Side-chain swaps in a minibinder against Legionellales TsaE

The target was TsaE from Legionellales, a protein involved in making the tRNA modification threonylcarbamoyladenosine. The site was mostly loop, with acidic and polar groups beside a hydrophobic patch and the edge of a helical region. The binder had 63 residues and approached mainly with its second helix. All structures and effects here were computed, and none has been confirmed by experiment.

Target sequence: MRIKGYVDSEVAMMQLGAALTTCVSAGDQVFLIGGLGAGKTTLVRGFLRALGHKGTVNSPTYAMVETYNLAPFVCHHFDGYRIQNASEWLDMGIDDYVTEQAVCMIEWPQSGEAVLPSPHLRISIVVPDTAVGREVIIESDNTELNGWEQLQTCLS

Starting binder, the first working design: NKEEIEKMLEELQKALEALEEMYRIVAKAPPKGEEDKDARNRALRVLKRARWKVKRRMYRLKQ

Predicted starting complex, target first:
């Protein structure tokens, strides 16, 4: 299942992140793909704020993971930018974070494909040729996903 | 030893292929109501997690 649309502002990206809470459940992984400054962390911030997080949300580039103890699930936010290969993903302890009680939001997942779980959602964010806003592609291997229509309402 | 690791990898590869096929079968079956849809989505998560555990074990054996 695949939707493609447009997000015209940081506020709209935050709103898309909030809408992800309707289609993501404990045990799911979300892959976030896009270049530096594309909006991956903004999307995560919207998601975490919708779950009740009040503080800052920055990409954990050096720490590689930041954990948020939220309801209805624990959320682990990963940044794989500095992780070079699958062995390094294992060495950081990825196995301890992928649990039935947690959601993993994974930025820059590409070097971990051999050892990361298959994502529930794959979200690609691209700066369009006009350099205005963002093109967003959301994919799932589940064609009967709850909350899919809510995601559609956040895209133009 | 190498021979035992190779046999384990062959068995794990067969398990991975079976899990992938099971996933495809469940994912393609249309749900028969709302309760069936929820059960279907839980089954897909279980299968996806099982596939991941097999892949991870295979990767570690190849080290």
């Amino acid at each position: 299942m695949r939707i493609k649309g447009y997000v015209d502002s940081e506020v709209a990206m935050m709103q898309l992140g909030a809408a992800l809470t309707t289609c993501v459940s404990a045990g799911d992984q979300v892959f976030l793909i896009g270049g530096l400054g594309a909006g991956k962390t903004t999307l995560v911030r919207g998601f975490l704020r919708a779950l009740g997080h009040k503080g800052t949300v920055n990409s954990p580039t050096y720490a590689m993971v930041e954990t948020y103890n939220l309801a209805p699930f624990v959320c682990h936010h990963f940044d794989g930018y500095r992780i070079q290969n699958a062995s390094e993903w294992l060495d950081m302890g990825i196995d301890d974070y992928v649990t039935e009680q947690a959601v993993c939001m994974i930025e820059w997942p590409q070097s971990g494909e051999a050892v990361l779980p298959s994502p529930h959602l794959r979200i690609s964010i691209v700066v369009p040729d006009t350099a205005v806003g963002r093109e967003v592609i959301i994919e799932s291997d589940n064609t009967e996903l709850n909350g899919w229509e809510q995601l559609q309402t956040c895209l133009s | 030893n190498k021979e035992e690791i190779e046999k384990m990898l062959e068995e794990l590869q067969k398990a991975l292929e079976a899990l992938e096929e099971m996933y495809r079968i469940v994912a393609k079956a249309p749900p028969k109501g709302e309760e069936d849809k929820d059960a279907r989505n839980r089954a897909l998560r279980v299968l996806k997690r099982a596939r991941w555990k097999v892949k991870r074990r295979m990767y570690r054996l190849k080290q």

The first variant combined N41E, W52F and Y59H, all in the binder's second helix. Asn41 had hydrogen-bonded to target Asn142. Trp52 had lain against target Asp95, Val98, Leu116 and Pro117 and bonded to the Val115 backbone, while Tyr59 had covered target Ala86, Ser87, Leu90, Ala114 and Val115 and bonded to the Ser87 backbone. With these swaps, predicted binding was severely compromised. No reliable pose emerged, so the new contacts could not be read.

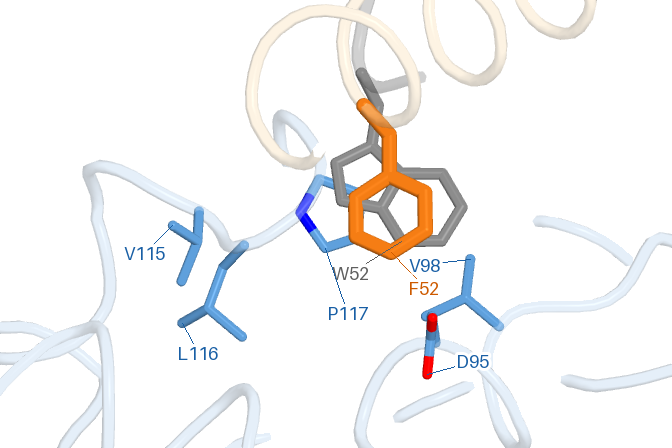
W52F beside target Asp95, Val98 and Val115 to Pro117, with the old side chain gray, the new one orange and target residues blue. In every panel, a dashed line is a polar contact in that particular model; a bond that most other predictions lack is treated as absent in the text.

The next variant joined W52F and Y59H to R40K. Binder Arg40 had bonded to target Asn142 and rested on Glu144. This variant was predicted to engage far less strongly than the working design. Its placement was again uncertain, casting suspicion on the two shared aromatic swaps.

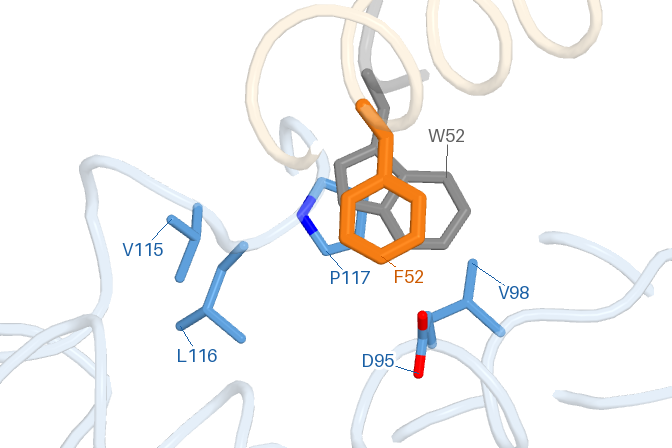
W52F with target Asp95, Val98 and Val115 to Pro117.

N41E and W52F were then paired, altering the binder's contacts with target Asn142 and the patch around Val98. Binding was likely to be much poorer. The complex was unresolved even with Tyr59 intact, so Y59H was not needed for such a loss.

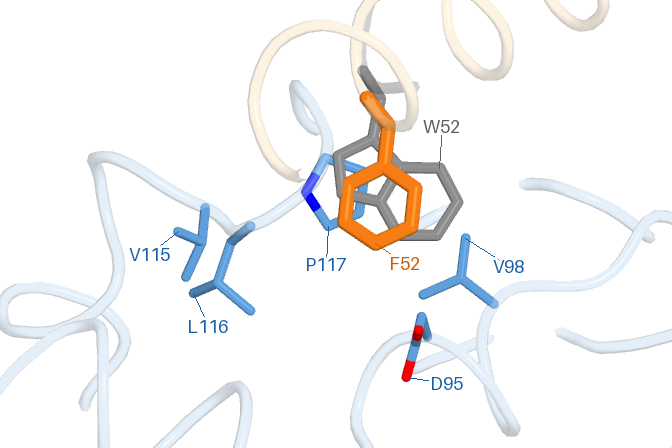
W52F near target Asp95, Val98 and Val115 to Pro117.

Y23F, R45Q and R49Q came together. Tyr23, in the binder's first helix, had bonded to target Asp141. Binder Arg45 had bonded to target Ser25 and formed a salt bridge with Asp28, and Arg49 had bonded to the target's Val98 backbone. Modelled engagement waned. Phe23 still touched Asp141 but had no hydroxyl to bond with, Gln45 reached the Gly27 backbone instead, and Gln49 only grazed Val98. Lost charge and hydrogen bonds plausibly shared the cost.

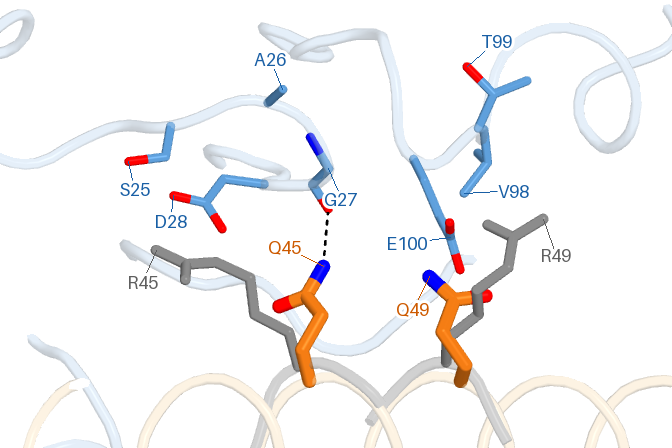
R45Q and R49Q with target Ser25 to Asp28 and Val98 to Glu100.

Another variant carried P31Y, R40Y and Y59S. The binder's loop residue Pro31 had rested on target Glu144, as had Arg40, while Tyr59 had covered the area around target Leu90. Binding would probably be badly compromised by this set. Without a trustworthy pose, added bulk near Glu144 could not be told apart from lost charge or lost packing.

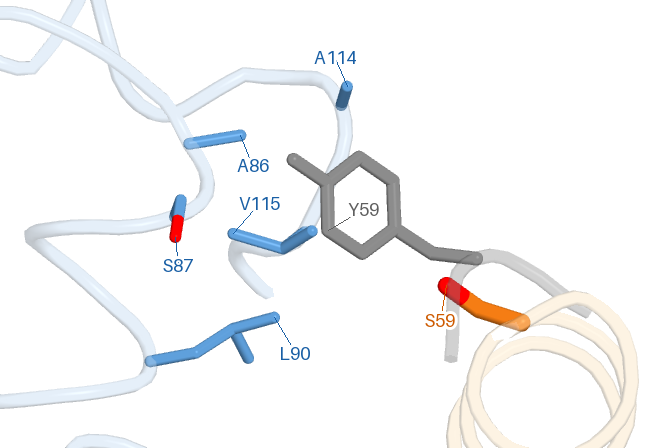
Y59S with target Ala86, Ser87, Leu90, Ala114 and Val115.

N41S and K48R followed. Binder Asn41 had bonded to target Asn142, and Lys48 had paired with target Asp141 and bonded to the Pro119 backbone. The variant engaged more strongly in the prediction and became the working design. Ser41 kept the Asn142 bond, while Arg48 formed a salt bridge with Asp28 and lay against Ser118 and His120. Binder Ala27 and Asp38 also gained bonds to target Thr143 and Asn146. Arginine's broad, flat tip may have suited this spot, though neither swap was tested alone.

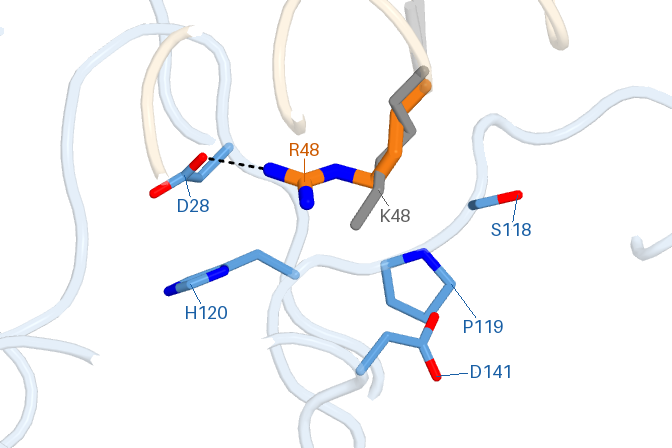
K48R with target Asp28, Ser118 to His120 and Asp141.

R40K, W52F and Y59H were tried on this new background. Binder Arg40 had contacted target Asn142 to Glu144, Trp52 had bonded to the target's Val115 backbone, and Tyr59 had touched target Ala86, Leu90 and Val115. Binding was expected to be poorer. Lys40 kept polar contacts with all three loop residues, and His59 lost Ala86. Phe52 still sat on the hydrophobic patch but lacked the indole NH that could bond to Val115, one possible cause.

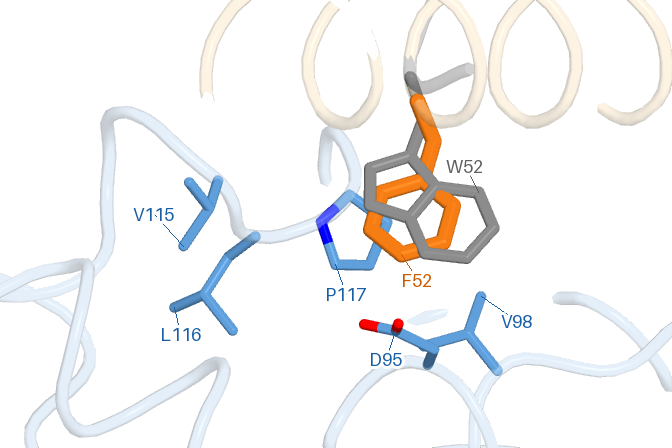
W52F against target Asp95, Val98 and Val115 to Pro117.

K28N, P31A and Y59H made up the next variant. Binder Lys28 had only brushed target Thr143, Pro31 had rested on target Glu144, and Tyr59 had lain on target Ala86, Leu90 and Val115. Predicted engagement intensified, and all three swaps entered the working design. Asn28 remained marginal, Ala31 had no lasting contact and His59 kept only Val115, so the new side chains did not explain the gain. The binder's Glu34 backbone newly bonded to target Asn146, and Arg40 to the Glu144 backbone, perhaps reflecting a better seat against that loop.

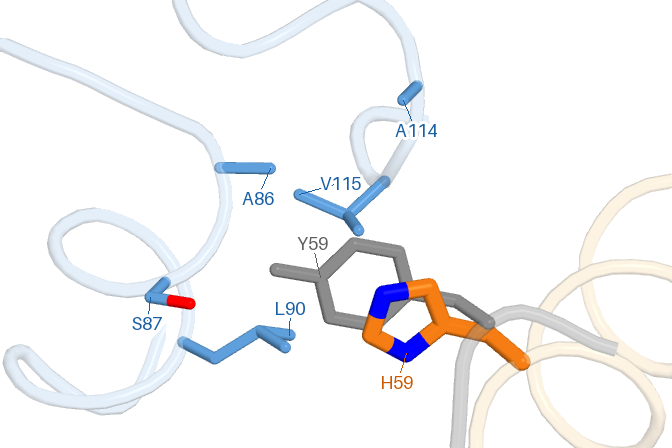
Y59H with target Ala86, Ser87, Leu90, Ala114 and Val115.

R40K, S41E and W52F were combined next. Binder Arg40 had bonded to target Asn142, Thr143 and the Glu144 backbone, Ser41 to Asn142, and Trp52 to the Val115 backbone. These swaps would probably compromise binding heavily. Lys40 lost the Glu144 bond. Glu41 bonded to His120 and Asn142 but came close to the like charge of Asp28, and Phe52 packed without its backbone bond. Any of these might have contributed.

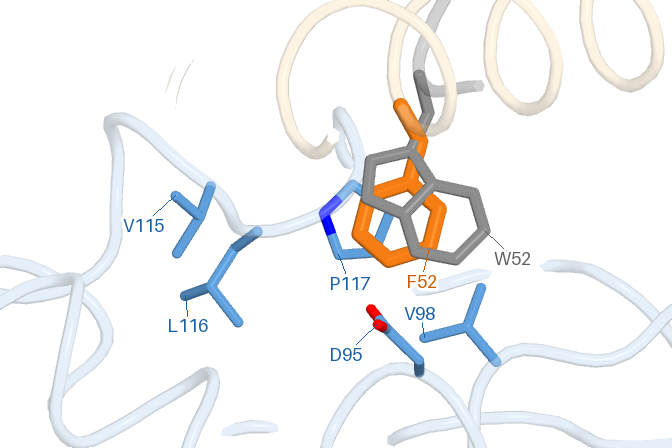
W52F among target Asp95, Val98 and Val115 to Pro117.

K37R then accompanied S41E and W52F. Binder Lys37 had lain along target Glu144 and Asn146, with Ser41 and Trp52 bonded as before. Modelled engagement was far weaker than the working design's. Arg37 added a bond to Asn146, which apparently could not offset the other swaps: Glu41 again neared Asp28, and Phe52 made no bond to Val115.

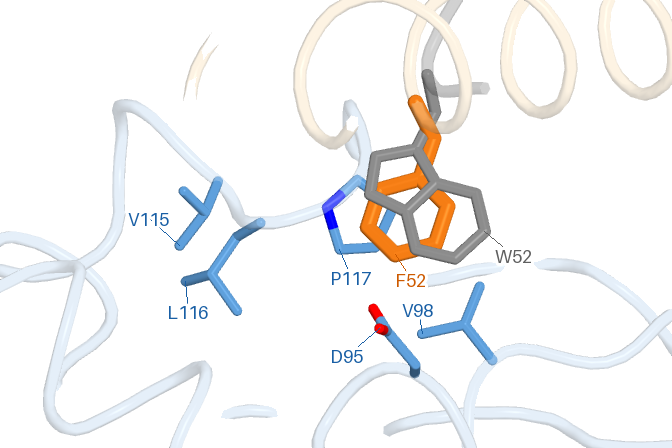
W52F beside target Asp95, Val98 and Val115 to Pro117.

E34L, R51I and R56E were made together. Binder Glu34 had touched target Asn146 and bonded to it through its own backbone. Arg51 had bonded to target Ser118, and Arg56 had lain across target Leu90 and Val115 while forming a salt bridge with Asp95. Binding was likely to be much poorer. Leu34 kept the backbone bond, Ile51 lost steady contact, and Glu56 faced Asp95 with the same charge. Turning attraction into repulsion was a plausible cause, though not an isolated one.

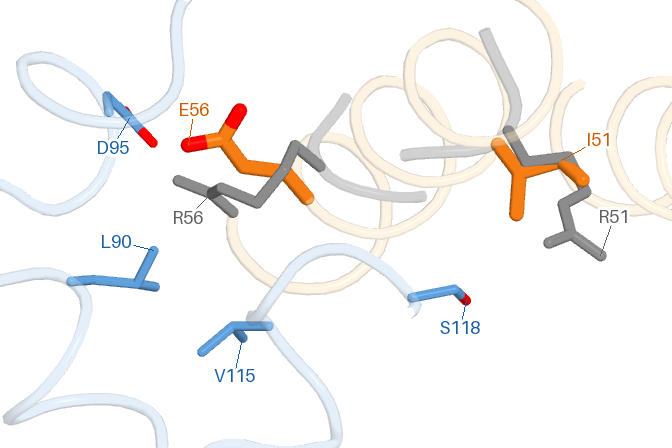
R56E and R51I with target Leu90, Asp95, Val115 and Ser118.

D38N was paired with W52F. Binder Asp38 had bonded to target Asn146, and Trp52 to the Val115 backbone. Computed engagement waned sharply. Asn38 preserved its bond, whereas Phe52 kept hydrophobic packing but lost both the Val115 bond and the touch on Asp95, making W52F the likelier cause.

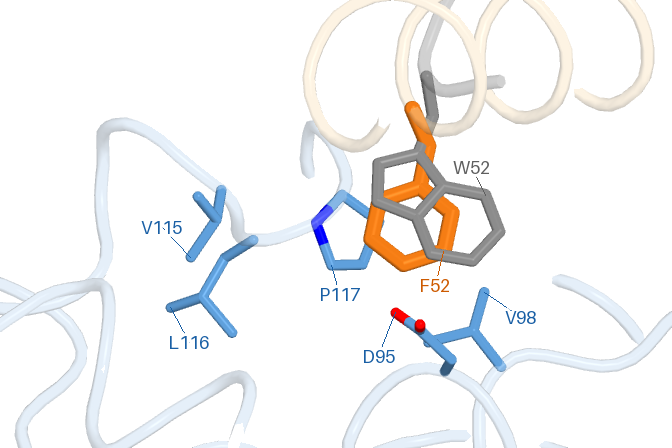
W52F with target Asp95, Val98 and Val115 to Pro117.

K37E, R45D and R49K altered three basic residues of the binder. Lys37 had rested on target Glu144 and Asn146. Arg45 and Arg49 had formed salt bridges with target Asp28 and Glu100 and bonded to the Ala26 and Val98 backbones, respectively. Binding would probably be severely compromised. No dependable pose was found, but placing acids opposite Glu144 and Asp28 could well have repelled the target.

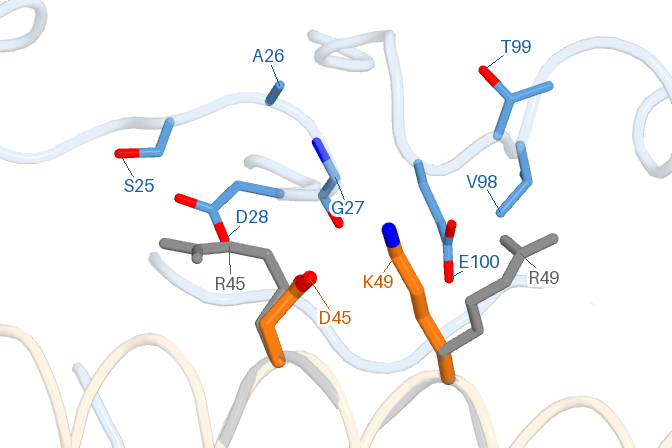
R45D and R49K, with the variant laid onto the earlier design's pose, near target Ser25 to Asp28 and Val98 to Glu100.

A29I and D38Q came next. Ala29, in the binder's loop, had made no lasting target contact, and Asp38 had bonded to target Asn146. The variant was predicted to engage less strongly than the working design. Ile29 also stayed clear of the target, and Gln38 scarcely reached Asn146. Since asparagine had kept that bond, side-chain length may have mattered more to it than charge.

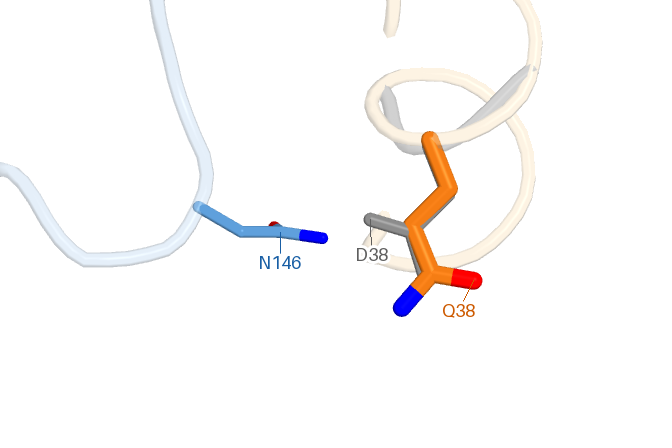
D38Q with target Asn146.

S41E and W52F were tried as a pair, replacing the binder residues bonded to target Asn142 and the Val115 backbone. Binding was expected to be much poorer. Glu41 again bonded to His120 and Asn142 close to Asp28. Phe52 packed widely without the backbone bond, and binder Arg56 slipped off Val115. Either swap could have been responsible on this comparison alone.

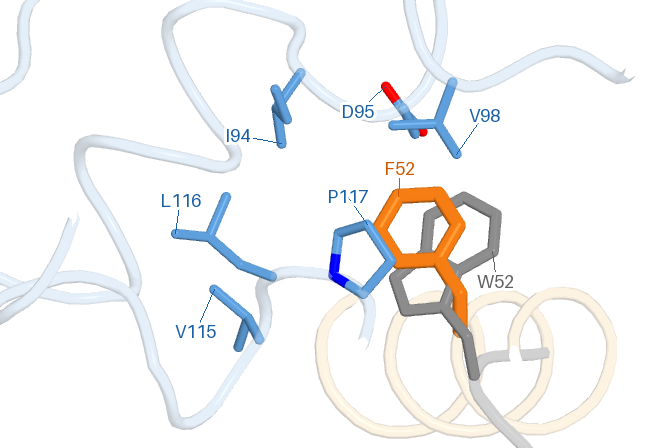
W52F with target Ile94, Asp95, Val98 and Val115 to Pro117.

R40K and S41E were then paired, at binder positions that had bonded to the target's Asn142 to Glu144 stretch. Predicted engagement persisted about unchanged, and the swaps were not kept. Lys40 held Asn142 and Thr143, while Glu41 bonded to His120 and Asn142 and touched Leu145, perhaps offsetting its nearness to Asp28. The earlier variant with these two swaps plus W52F had fared far worse, which isolated W52F as costly on this background.

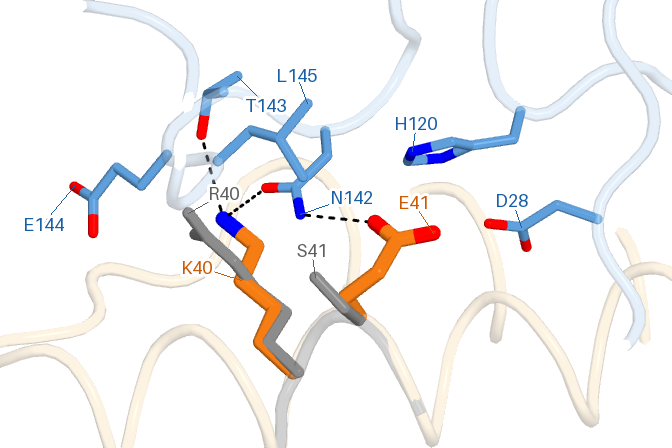
R40K and S41E with target Asp28, His120 and Asn142 to Leu145.

A27Y was combined with R40A. Ala27, in the binder's first helix, had bonded through its backbone to target Thr143, and Arg40 had bonded along the same loop. Binding would probably be badly compromised by the pair. The pose was too uncertain to read. Tyrosine may have crowded a close backbone approach, and alanine could not supply arginine's side-chain bonds.

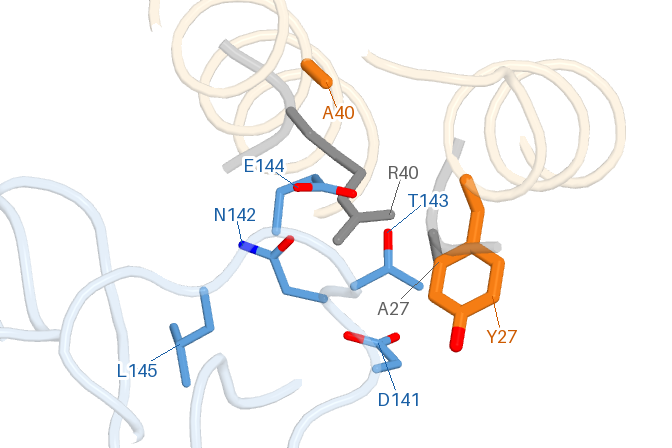
A27Y and R40A with target Asp141 to Leu145.

The best design overall carried K28N, P31A, N41S, K48R and Y59H. It had a confidently modelled interface and was predicted to bind far better than the start.

Final binder: NKEEIEKMLEELQKALEALEEMYRIVANAPAKGEEDKDARSRALRVLRRARWKVKRRMHRLKQ

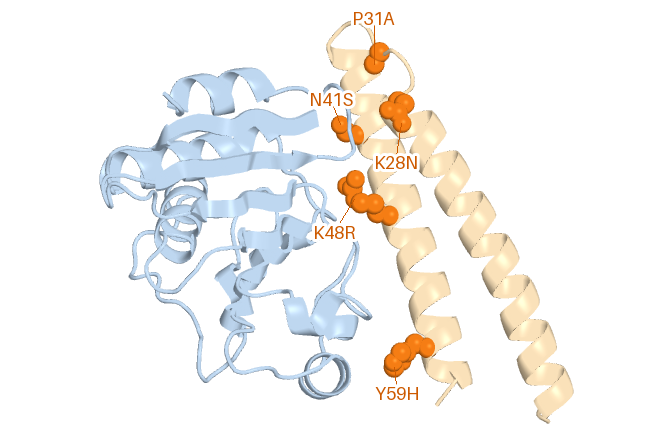
The whole final complex, with the target pale blue, the binder pale orange and side chains that differ from the start as orange spheres.

The predictions favored tryptophan at binder position 52, packing on target Val98 and Pro117 while bonding to the Val115 backbone. Every variant with phenylalanine there lost ground. They also favored arginines at binder positions 45 and 48 facing target Asp28, at 49 facing Glu100, at 56 facing Asp95 and at 51 reaching Ser118, although these were only changed in combinations.

Along the target's Asp141 to Asn146 loop, the predictions favored hydrogen bonding from binder Tyr23, the Ala27 backbone, a short polar side chain at 38, a basic one at 40 and serine at 41. Lysine at 40 with glutamate at 41 was tolerated, and histidine sufficed at 59. The changes to avoid, on the same computed evidence, were phenylalanine at 52 and, less certainly, acids at 37, 45 or 56, bulk at 27, and loss of the basic side chain at 40.